The target is a bacterial protein annotated as tetratricopeptide TPR_3, possibly one domain of a larger chain. Its site is a mostly helical surface with aromatic and aliphatic side chains in the middle and charged ones around the edge. The binder is a 119-residue nanobody, numbered sequentially along its chain. All structures and outcomes here come from a prediction model, and real binding may differ.

Target sequence: MADTKTQTTTGATGATTDDKFKIPPAVMQKYPDLVALIKETESMTDAERTYWFQILPIMTDEQVNKLRGILAKEKEQLSKLDKEYEAELKRINDKHLLEWKEFETKKAREERKNAEAKAEVEDKKAEEDVLAQLNNV

Starting nanobody: QVQLQESGGGLVQSGGSLRLSCAASRNISDIFAIGWYRQAPGNQRELVASIIEYSNIYYVDSVKGRFTISRDIAENTVYLQMNSLNPEDTAVYYCKGIELGDDLLLGYWGKGTQVTVSS

Backbone model:
């Protein structure tokens, strides 16, 4: 959502990869922040973005400030929601990771206990076998 | 919910005139911008004219001097007077309203009205 790229105009022509919107050069120079906001807002279609780029040169400062304020606030609200979502994902993932580690630790303890018990039984059986052989002979 | 209804389209000979109307379901003095778009077959929808609040009017270069956008607050209607029409003006014409509320930008489209200019 918040990926912003700086574009540098070459010294030959002013043509950019943003020719889709036909943004007037004066608009790019005077309102670079607003151009970025209009491009990134999710509530606009491309036709609506083009509308704003076409009328910006004739808007008053008060009208521009109204539009800028709304779009900036929308971006801030979406950023806040994204941060809350990422924090909740992290909390859930950390909880699941902890539960998985506890499961693996319990499983490893049980496997060690079983192996120790099996080894003890085998040791006792070997001891009994040796004793049996001594009696036979 | 804002409703926009266009009327006034039709068939006209080259050089003729038409007046399109865009009636709004609520007070147009509360709407930030009202404008007209058009879409010819095979083309993208393009802005033709727009009134921004009460003071600023935009026209695309191809209609300057021939088209006039105006409003009648008492009738809650925005008009597009189209003079000296030529076949290249043939398109579906759409009205669009834009509201700027607290923390909110809302757009409303009409359903469109066909304008056909015969040679």
């Amino acid at each position: 959502m918040a990926d912003t790229k700086t574009q540098t105009t070459t010294g030959a022509t002013g043509a950019t990869t943003d020719d889709k919107f036909k943004i007037p050069p004066a608009v790019m120079q005077k309102y670079p922040d607003l151009v970025a906001l209009i491009k990134e807002t999710e509530s606009m279609t491309d036709a609506e973005r083009t509308y704003w780029f076409q009328i910006l040169p004739i808007m008053t400062d008060e009208q521009v400030n109204k539009l800028r304020g709304i779009l900036a606030k929308e971006k801030e609200q979406l950023s806040k929601l994204d941060k809350e979502y990422e924090a909740e994902l992290k909390r859930i993932n950390d909880k699941h990771l902890l539960e998985w580690k506890e499961f693996e630790t319990k499983k490893a303890r049980e496997e060690r206990k079983n192996a120790e018990a099996k080894a003890e039984v085998e040791d006792k059986k070997a001891e009994e076998d040796v004793l049996a052989q001594l009696n036979n002979v | 919910q804002v409703q926009l209804q266009e009327s006034g389209g039709g068939l006209v000979q080259s050089g003729g005139s038409l007046r399109l109307s865009c009636a709004a379901s609520r007070n147009i003095s509360d709407i930030f911008a009202i404008g007209w778009y058009r879409q010819a077959p095979g083309n993208q929808r393009e802005l033709v004219a727009s009134i921004i609040e009460y003071s600023n009017i935009y026209y695309v270069d191809s209609v300057k001097g021939r088209f006039t956008i105006s409003r009648d607050i008492a009738e809650n209607t925005v008009y597009l007077q189209m003079n000296s029409l030529n076949p290249e003006d043939t398109a579906v014409y759409y009205c669009k309203g834009i509201e700027l509320g607290d923390d909110l930008l809302l757009g409303y489209w009409g359903k469109g009205t066909q304008v056909t200019v015969s040679s």

At the outset, the nanobody's framework and CDR2 lie against the target's Tyr51, Gln54 and Ile55, and Phe32 of CDR1 meets the target's Trp52 and Gln63. CDR3 spans the target from Glu48 across Trp52 to Lys66, Ile70 and Lys73.

The first mutant is I52F, replacing a CDR2 isoleucine that rests on the target's Ile55. Predicted binding is weaker, and the model cannot place the nanobody with confidence. A rigid ring may be too bulky for this spot.

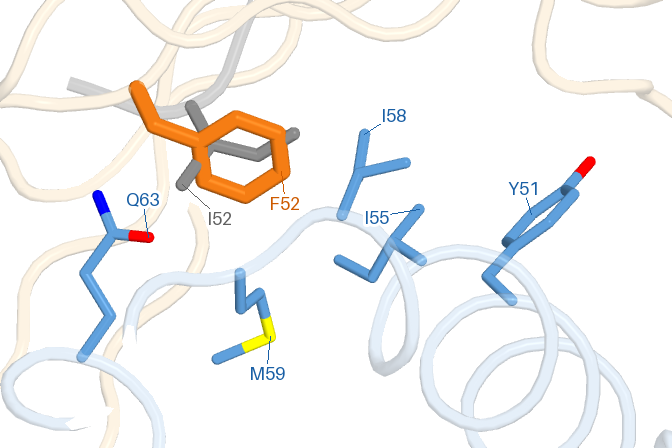
I52F near the target's Tyr51, Ile55 and Ile58, with the old side chain gray, the new one orange and target residues blue. Dashes in these pictures mark polar contacts in a single prediction; the text goes by what most predictions agree on, which may be fewer bonds.

G107Y changes a CDR3 glycine that has no lasting contact with the target. The mutation is computed to be favorable and is carried forward. Tyr107 lies against the target's Glu48 and hydrogen-bonds to its Trp52, while the binder's Ile52 and Leu105 now reach the target's Ile58 and Leu67, respectively. This added packing apparently outweighs the loss of a framework contact and of salt bridges to the target's Glu48 and Lys73.

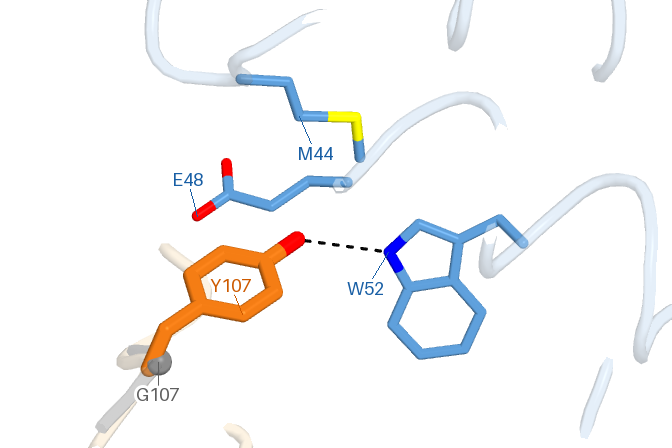
G107Y with the target's Met44, Glu48 and Trp52.

Next is S55R, at a CDR2 serine that makes no consistent contact. It scores level with the best design so far and is not kept. The arginine only grazes the target's Thr60 and Glu62, so a nearby acid seems insufficient to make the charge useful.

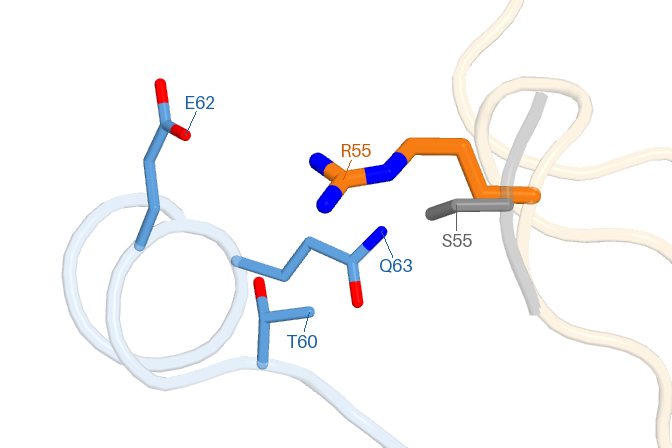
S55R with the target's Thr60, Glu62 and Gln63.

S50G/N56L/L105F alters three contacting residues. Ser50 hydrogen-bonds to the target's Tyr51, Asn56 to its Gln63 and Ile58 backbone, and Leu105 sits against its Trp52, Leu67 and Ile70. Predicted affinity falls sharply, and no reliable pose emerges. Lost hydrogen bonds or crowding by the new ring could be responsible, but the effects cannot be separated.

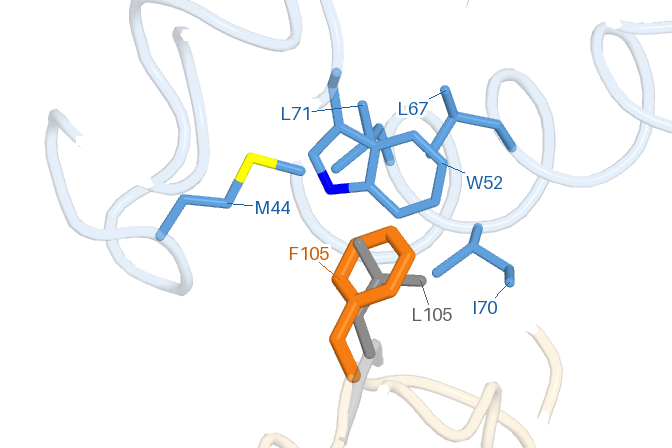
L105F with the target's Trp52, Leu67 and Ile70.

D102E lengthens a CDR3 acid that just brushes the target's Ile70 and Lys73. Predicted binding is essentially unchanged, and Asp102 stays. The glutamate remains just as peripheral.

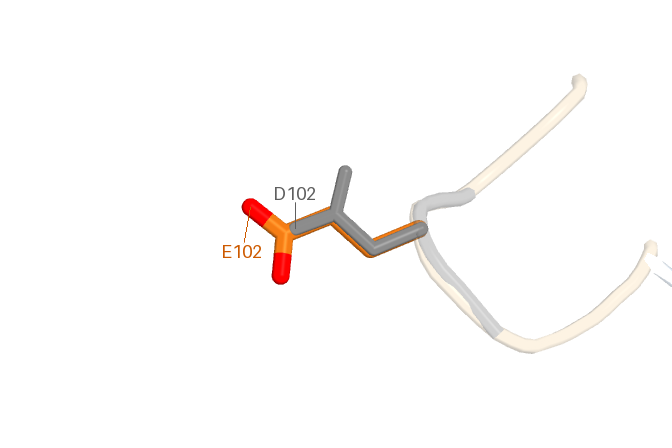
D102E, with no target residue close enough to draw.

L104G removes a CDR3 side chain at the margin of the target's Ile70. The mutation is computed to be neutral and is not adopted. Glycine keeps the same faint contact, suggesting that the leucine contributes little.

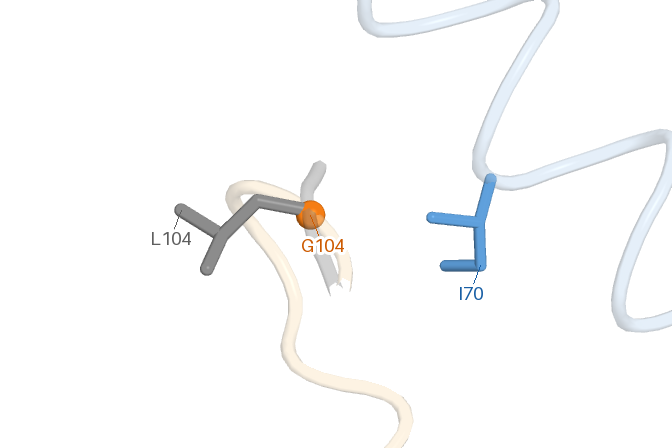
L104G beside the target's Ile70.

In L100D, an acid replaces the CDR3 leucine lying against the target's Lys66 and Ile70. This mutant scores far below the best design so far. Asp100 still touches Ile70 and forms a salt bridge with the target's Lys73, but the pose shifts, and the binder loses contacts with the target's Tyr51, Trp52 and Ile58. The patch probably needs nonpolar cover, despite the lysines around it.

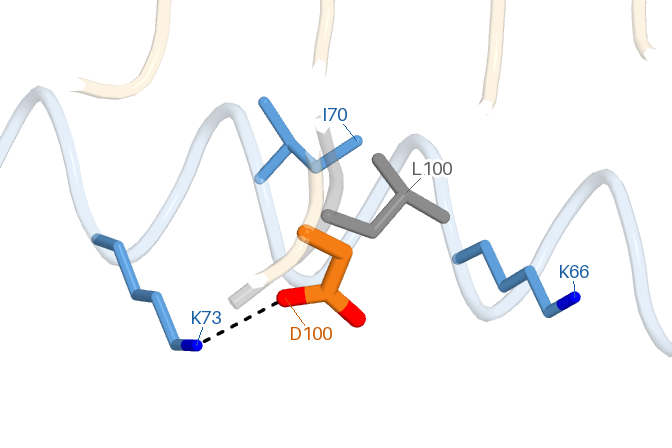
L100D with the target's Lys66, Ile70 and Lys73, the old binder laid onto the new pose.

Y58D exchanges a CDR2 tyrosine that covers the target's Gln54 and Ile55. The mutation is predicted to weaken binding. Aspartate loses both contacts and touches the target's Ile58 instead, and a small charged group is likely a poor substitute for a broad ring on this surface.

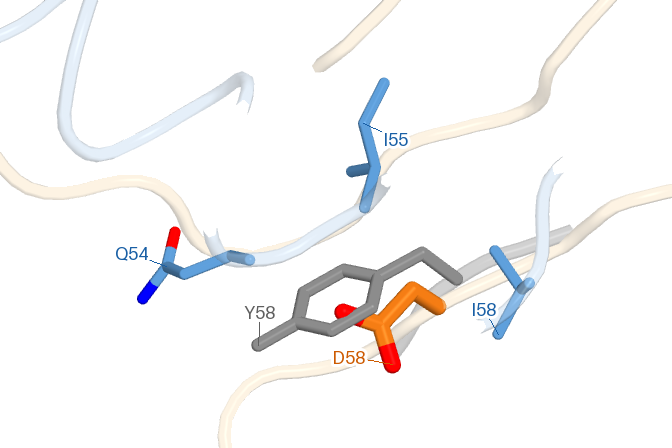
Y58D with the target's Gln54, Ile55 and Ile58.

L100F returns to the leucine on the target's Lys66 and Ile70. Predicted affinity holds steady, so leucine is retained. Phenylalanine preserves both contacts and adds the target's Leu67. Taken with the aspartate result, this suggests that hydrophobicity matters more here than exact size.

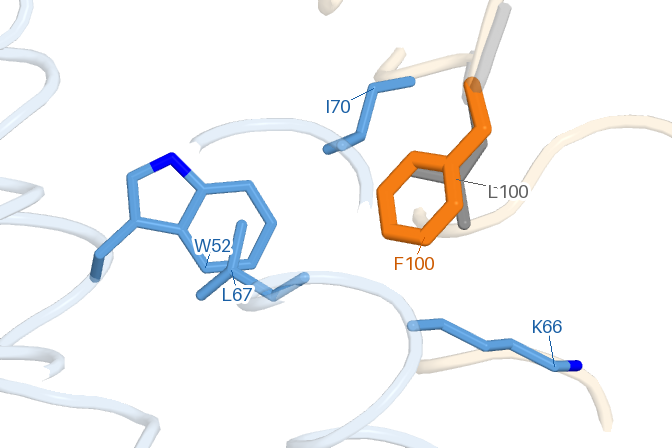
L100F with the target's Trp52, Lys66, Leu67 and Ile70.

I52M replaces the isoleucine that now touches the target's Ile55 and Ile58. It scores about the same as the best design so far and is set aside. Methionine extends to the target's Met59 and Gln63. The binder's Tyr54 also engages the target's Glu62 and Gln63, while the binder's Glu53 loses its hydrogen bond to Gln63. A flexible chain seems to fit where the ring did not, though without net gain.

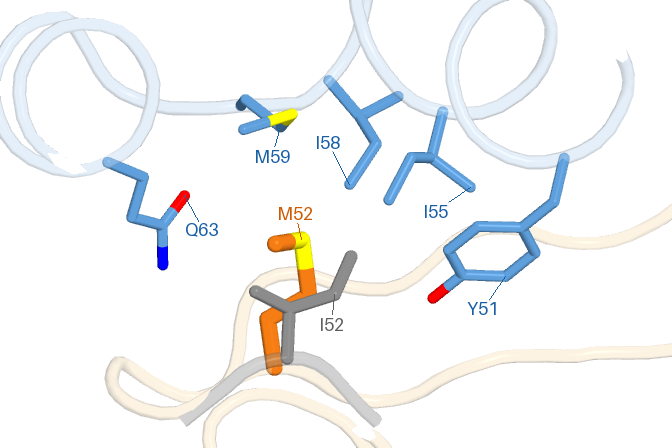
I52M with the target's Ile55, Ile58, Met59 and Gln63.

S50Y/I52L/Y107N changes the serine bonded to the target's Tyr51, the isoleucine on its Ile55 and Ile58, and the tyrosine at its Glu48 and Trp52. The combination is computed to be strongly unfavorable. With the pose uncertain and three mutations made together, no single cause can be assigned.

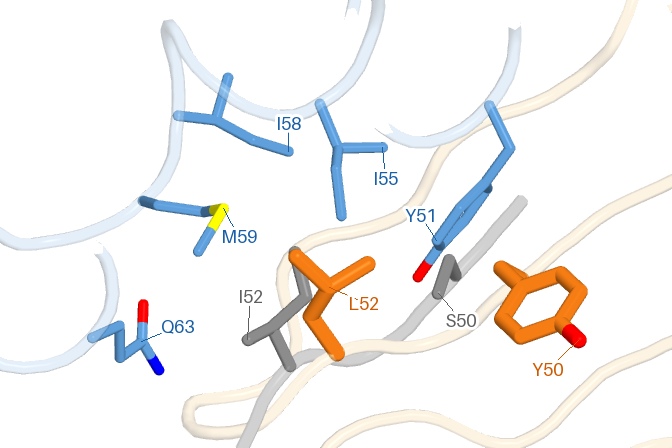
I52L and S50Y with the target's Tyr51, Ile55 and Ile58.

Y107N alone replaces the ring that lies on the target's Glu48 and hydrogen-bonds to its Trp52. Predicted affinity falls. Asparagine touches and hydrogen-bonds to Glu48, but the bond to Trp52 is gone. The binder's Asp103 regains its salt bridge to the target's Lys73, yet other CDR3 contacts with the target's Lys66, Leu67 and Ile70 disappear. Tyrosine may therefore help seat the whole loop.

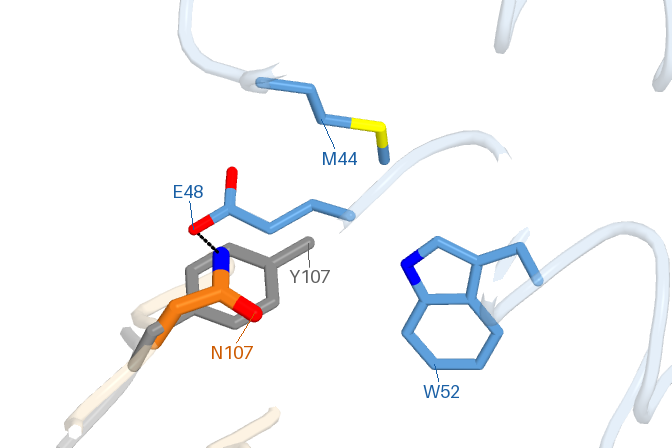
Y107N with the target's Met44, Glu48 and Trp52.

I52L by itself moves the branch point of the side chain touching the target's Ile55 and Ile58. It is predicted to strengthen binding and joins Tyr107 in the best design so far. Leucine keeps both contacts and adds the target's Gln63, while the binder's Tyr54 and Glu53 trade contacts as they did with methionine. That similarity means contacts alone do not explain the advantage; leucine's shape may simply fit better.

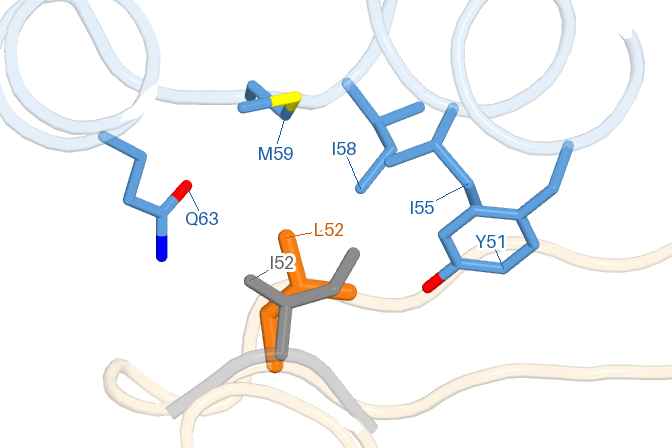
I52L with the target's Ile55, Ile58, Met59 and Gln63.

Y54D/Y58F/L105I changes the tyrosine at the target's Glu62 and Gln63, the tyrosine on its Gln54 and Ile55, and the leucine against its Trp52, Leu67 and Ile70. Predicted binding is stronger, and all three are carried forward. Asp54 hardly contacts the target, Phe58 keeps both of the tyrosine's partners, and Ile105 retains Trp52 and Ile70. The binder's Phe32 and Leu52 now reach the target's Met59, and its Glu53 recovers the hydrogen bond to the target's Gln63 but loses a salt bridge to Lys66. Better packing around Met59 could explain the gain, though no one mutation can be credited.

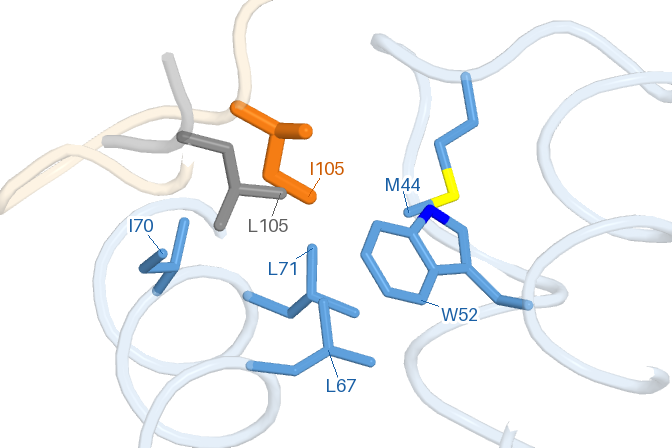
L105I with the target's Trp52, Leu67 and Ile70.

D54T/G101W/I105W alters two marginal residues, Asp54 near the target's Thr60 and Gln63 and Gly101 near its Lys66 and Ile70, along with the isoleucine on its Trp52 and Ile70. The mutant scores below the best design so far. Thr54 stays marginal, Trp101 finds no stable partner, and Trp105 adds the target's Leu67. Meanwhile, the binder's Leu100 loses contact with the target's Trp52 and its backbone hydrogen bond to the target's Lys66. The added bulk may distort CDR3, although the individual effects are unknown.

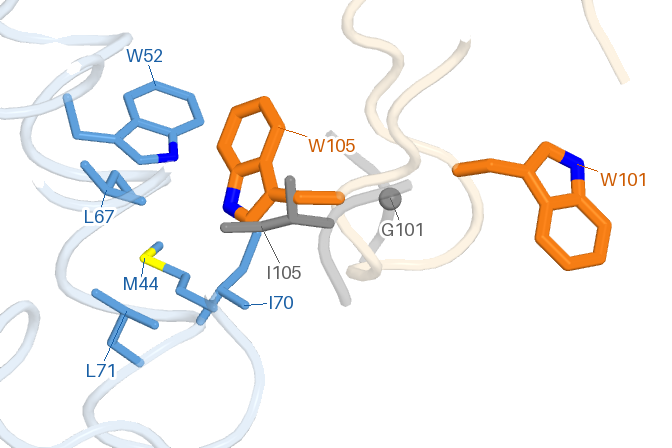
I105W and G101W with the target's Trp52, Leu67 and Ile70.

S50R replaces the serine that both touches and hydrogen-bonds to the target's Tyr51. Predicted binding is much weaker. Arginine lies against the target's Tyr51 and Ile55 without that bond, and the binder's Leu47, Leu52 and Asn56 each lose a contact. A long charged chain probably pushes this face away. All three substitutions at position 50 remove the serine hydroxyl and occur in mutants with large predicted losses, though only this one is isolated.

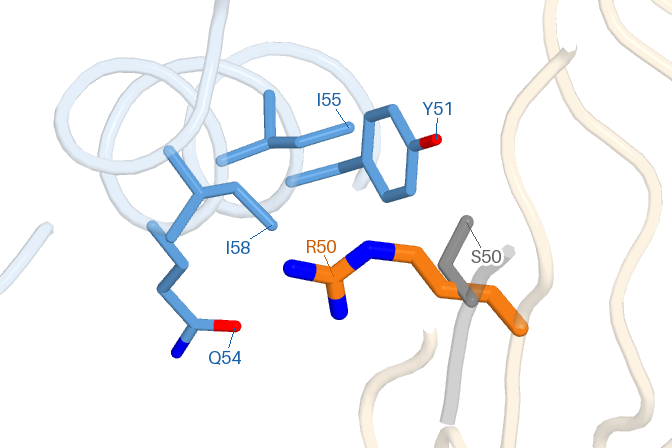
S50R with the target's Tyr51, Gln54, Ile55 and Ile58.

I57T changes a CDR2 residue that only skims the target's Ile58. Predicted affinity is about the same, and isoleucine stays. Threonine is equally peripheral, and the binder's Leu52 loses contact with the target's Met59 at no apparent cost.

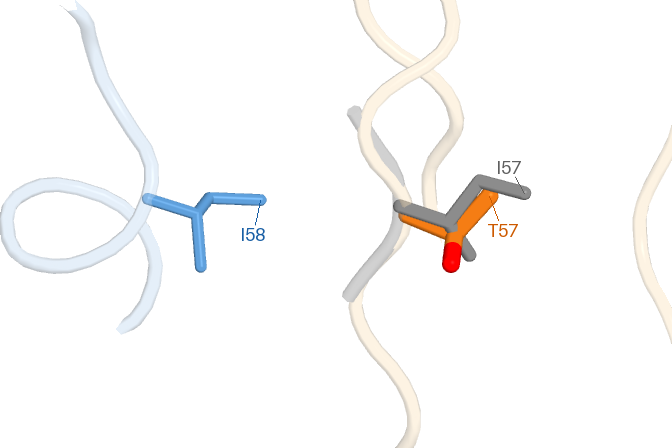
I57T beside the target's Ile58.

L100F is tried again, now that the leucine touches the target's Trp52, Lys66 and Ile70 and its backbone hydrogen-bonds to Lys66. The mutant scores on a par with the best design so far and is not kept. Phenylalanine holds the packing contacts and adds the target's Leu67 but lacks the backbone bond, again suggesting that either hydrophobic residue serves.

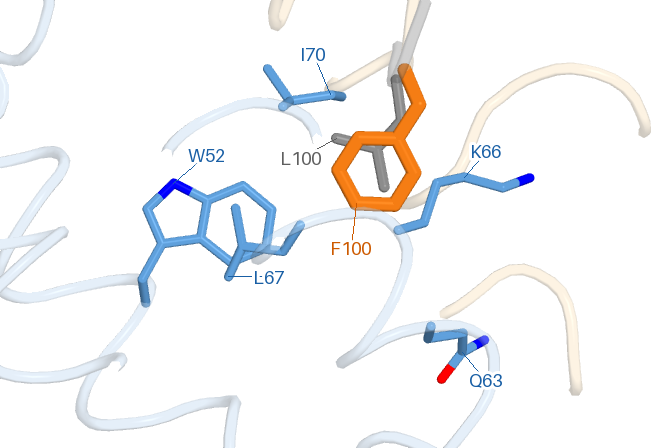
L100F with the target's Trp52, Lys66, Leu67 and Ile70.

The best design overall carries I52L/Y54D/Y58F/L105I/G107Y. It scores far above the starting nanobody, and its interface is predicted with confidence.

Final nanobody: QVQLQESGGGLVQSGGSLRLSCAASRNISDIFAIGWYRQAPGNQRELVASILEDSNIFYVDSVKGRFTISRDIAENTVYLQMNSLNPEDTAVYYCKGIELGDDLILYYWGKGTQVTVSS

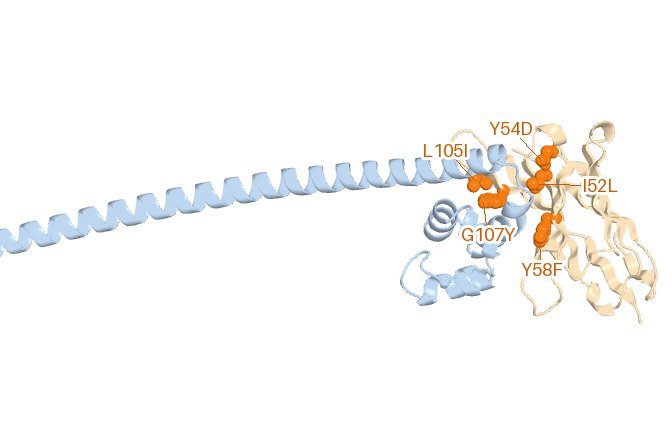
The final complex, with the target pale blue, the binder pale orange and side chains that differ from the start as orange spheres.

The predictions favor a binder that covers the target's Tyr51, Trp52, Ile55, Ile58, Met59 and Ile70 with well-fitted nonpolar side chains. On the binder, that means leucine at 52, a ring at 58, leucine or phenylalanine at 100 and, more tentatively, a medium aliphatic residue at 105, alongside the untested Phe32, Leu47 and Ile98. Tyrosine is preferred at 107, where it spans the target's Glu48 and Trp52, and serine at 50, where it bonds to the target's Tyr51. The binder's Glu53, Asn56 and Asp103 add polar links to the target's Gln63, Ile58 backbone and Lys73, respectively, while binder positions 55, 57, 102 and 104 tolerate the changes tried.

The predictions disfavor arginine at binder position 50, phenylalanine at 52, aspartate at 58 or 100, and asparagine in place of Tyr107. On this surface, a new salt bridge or hydrogen bond is not expected to make up for lost packing.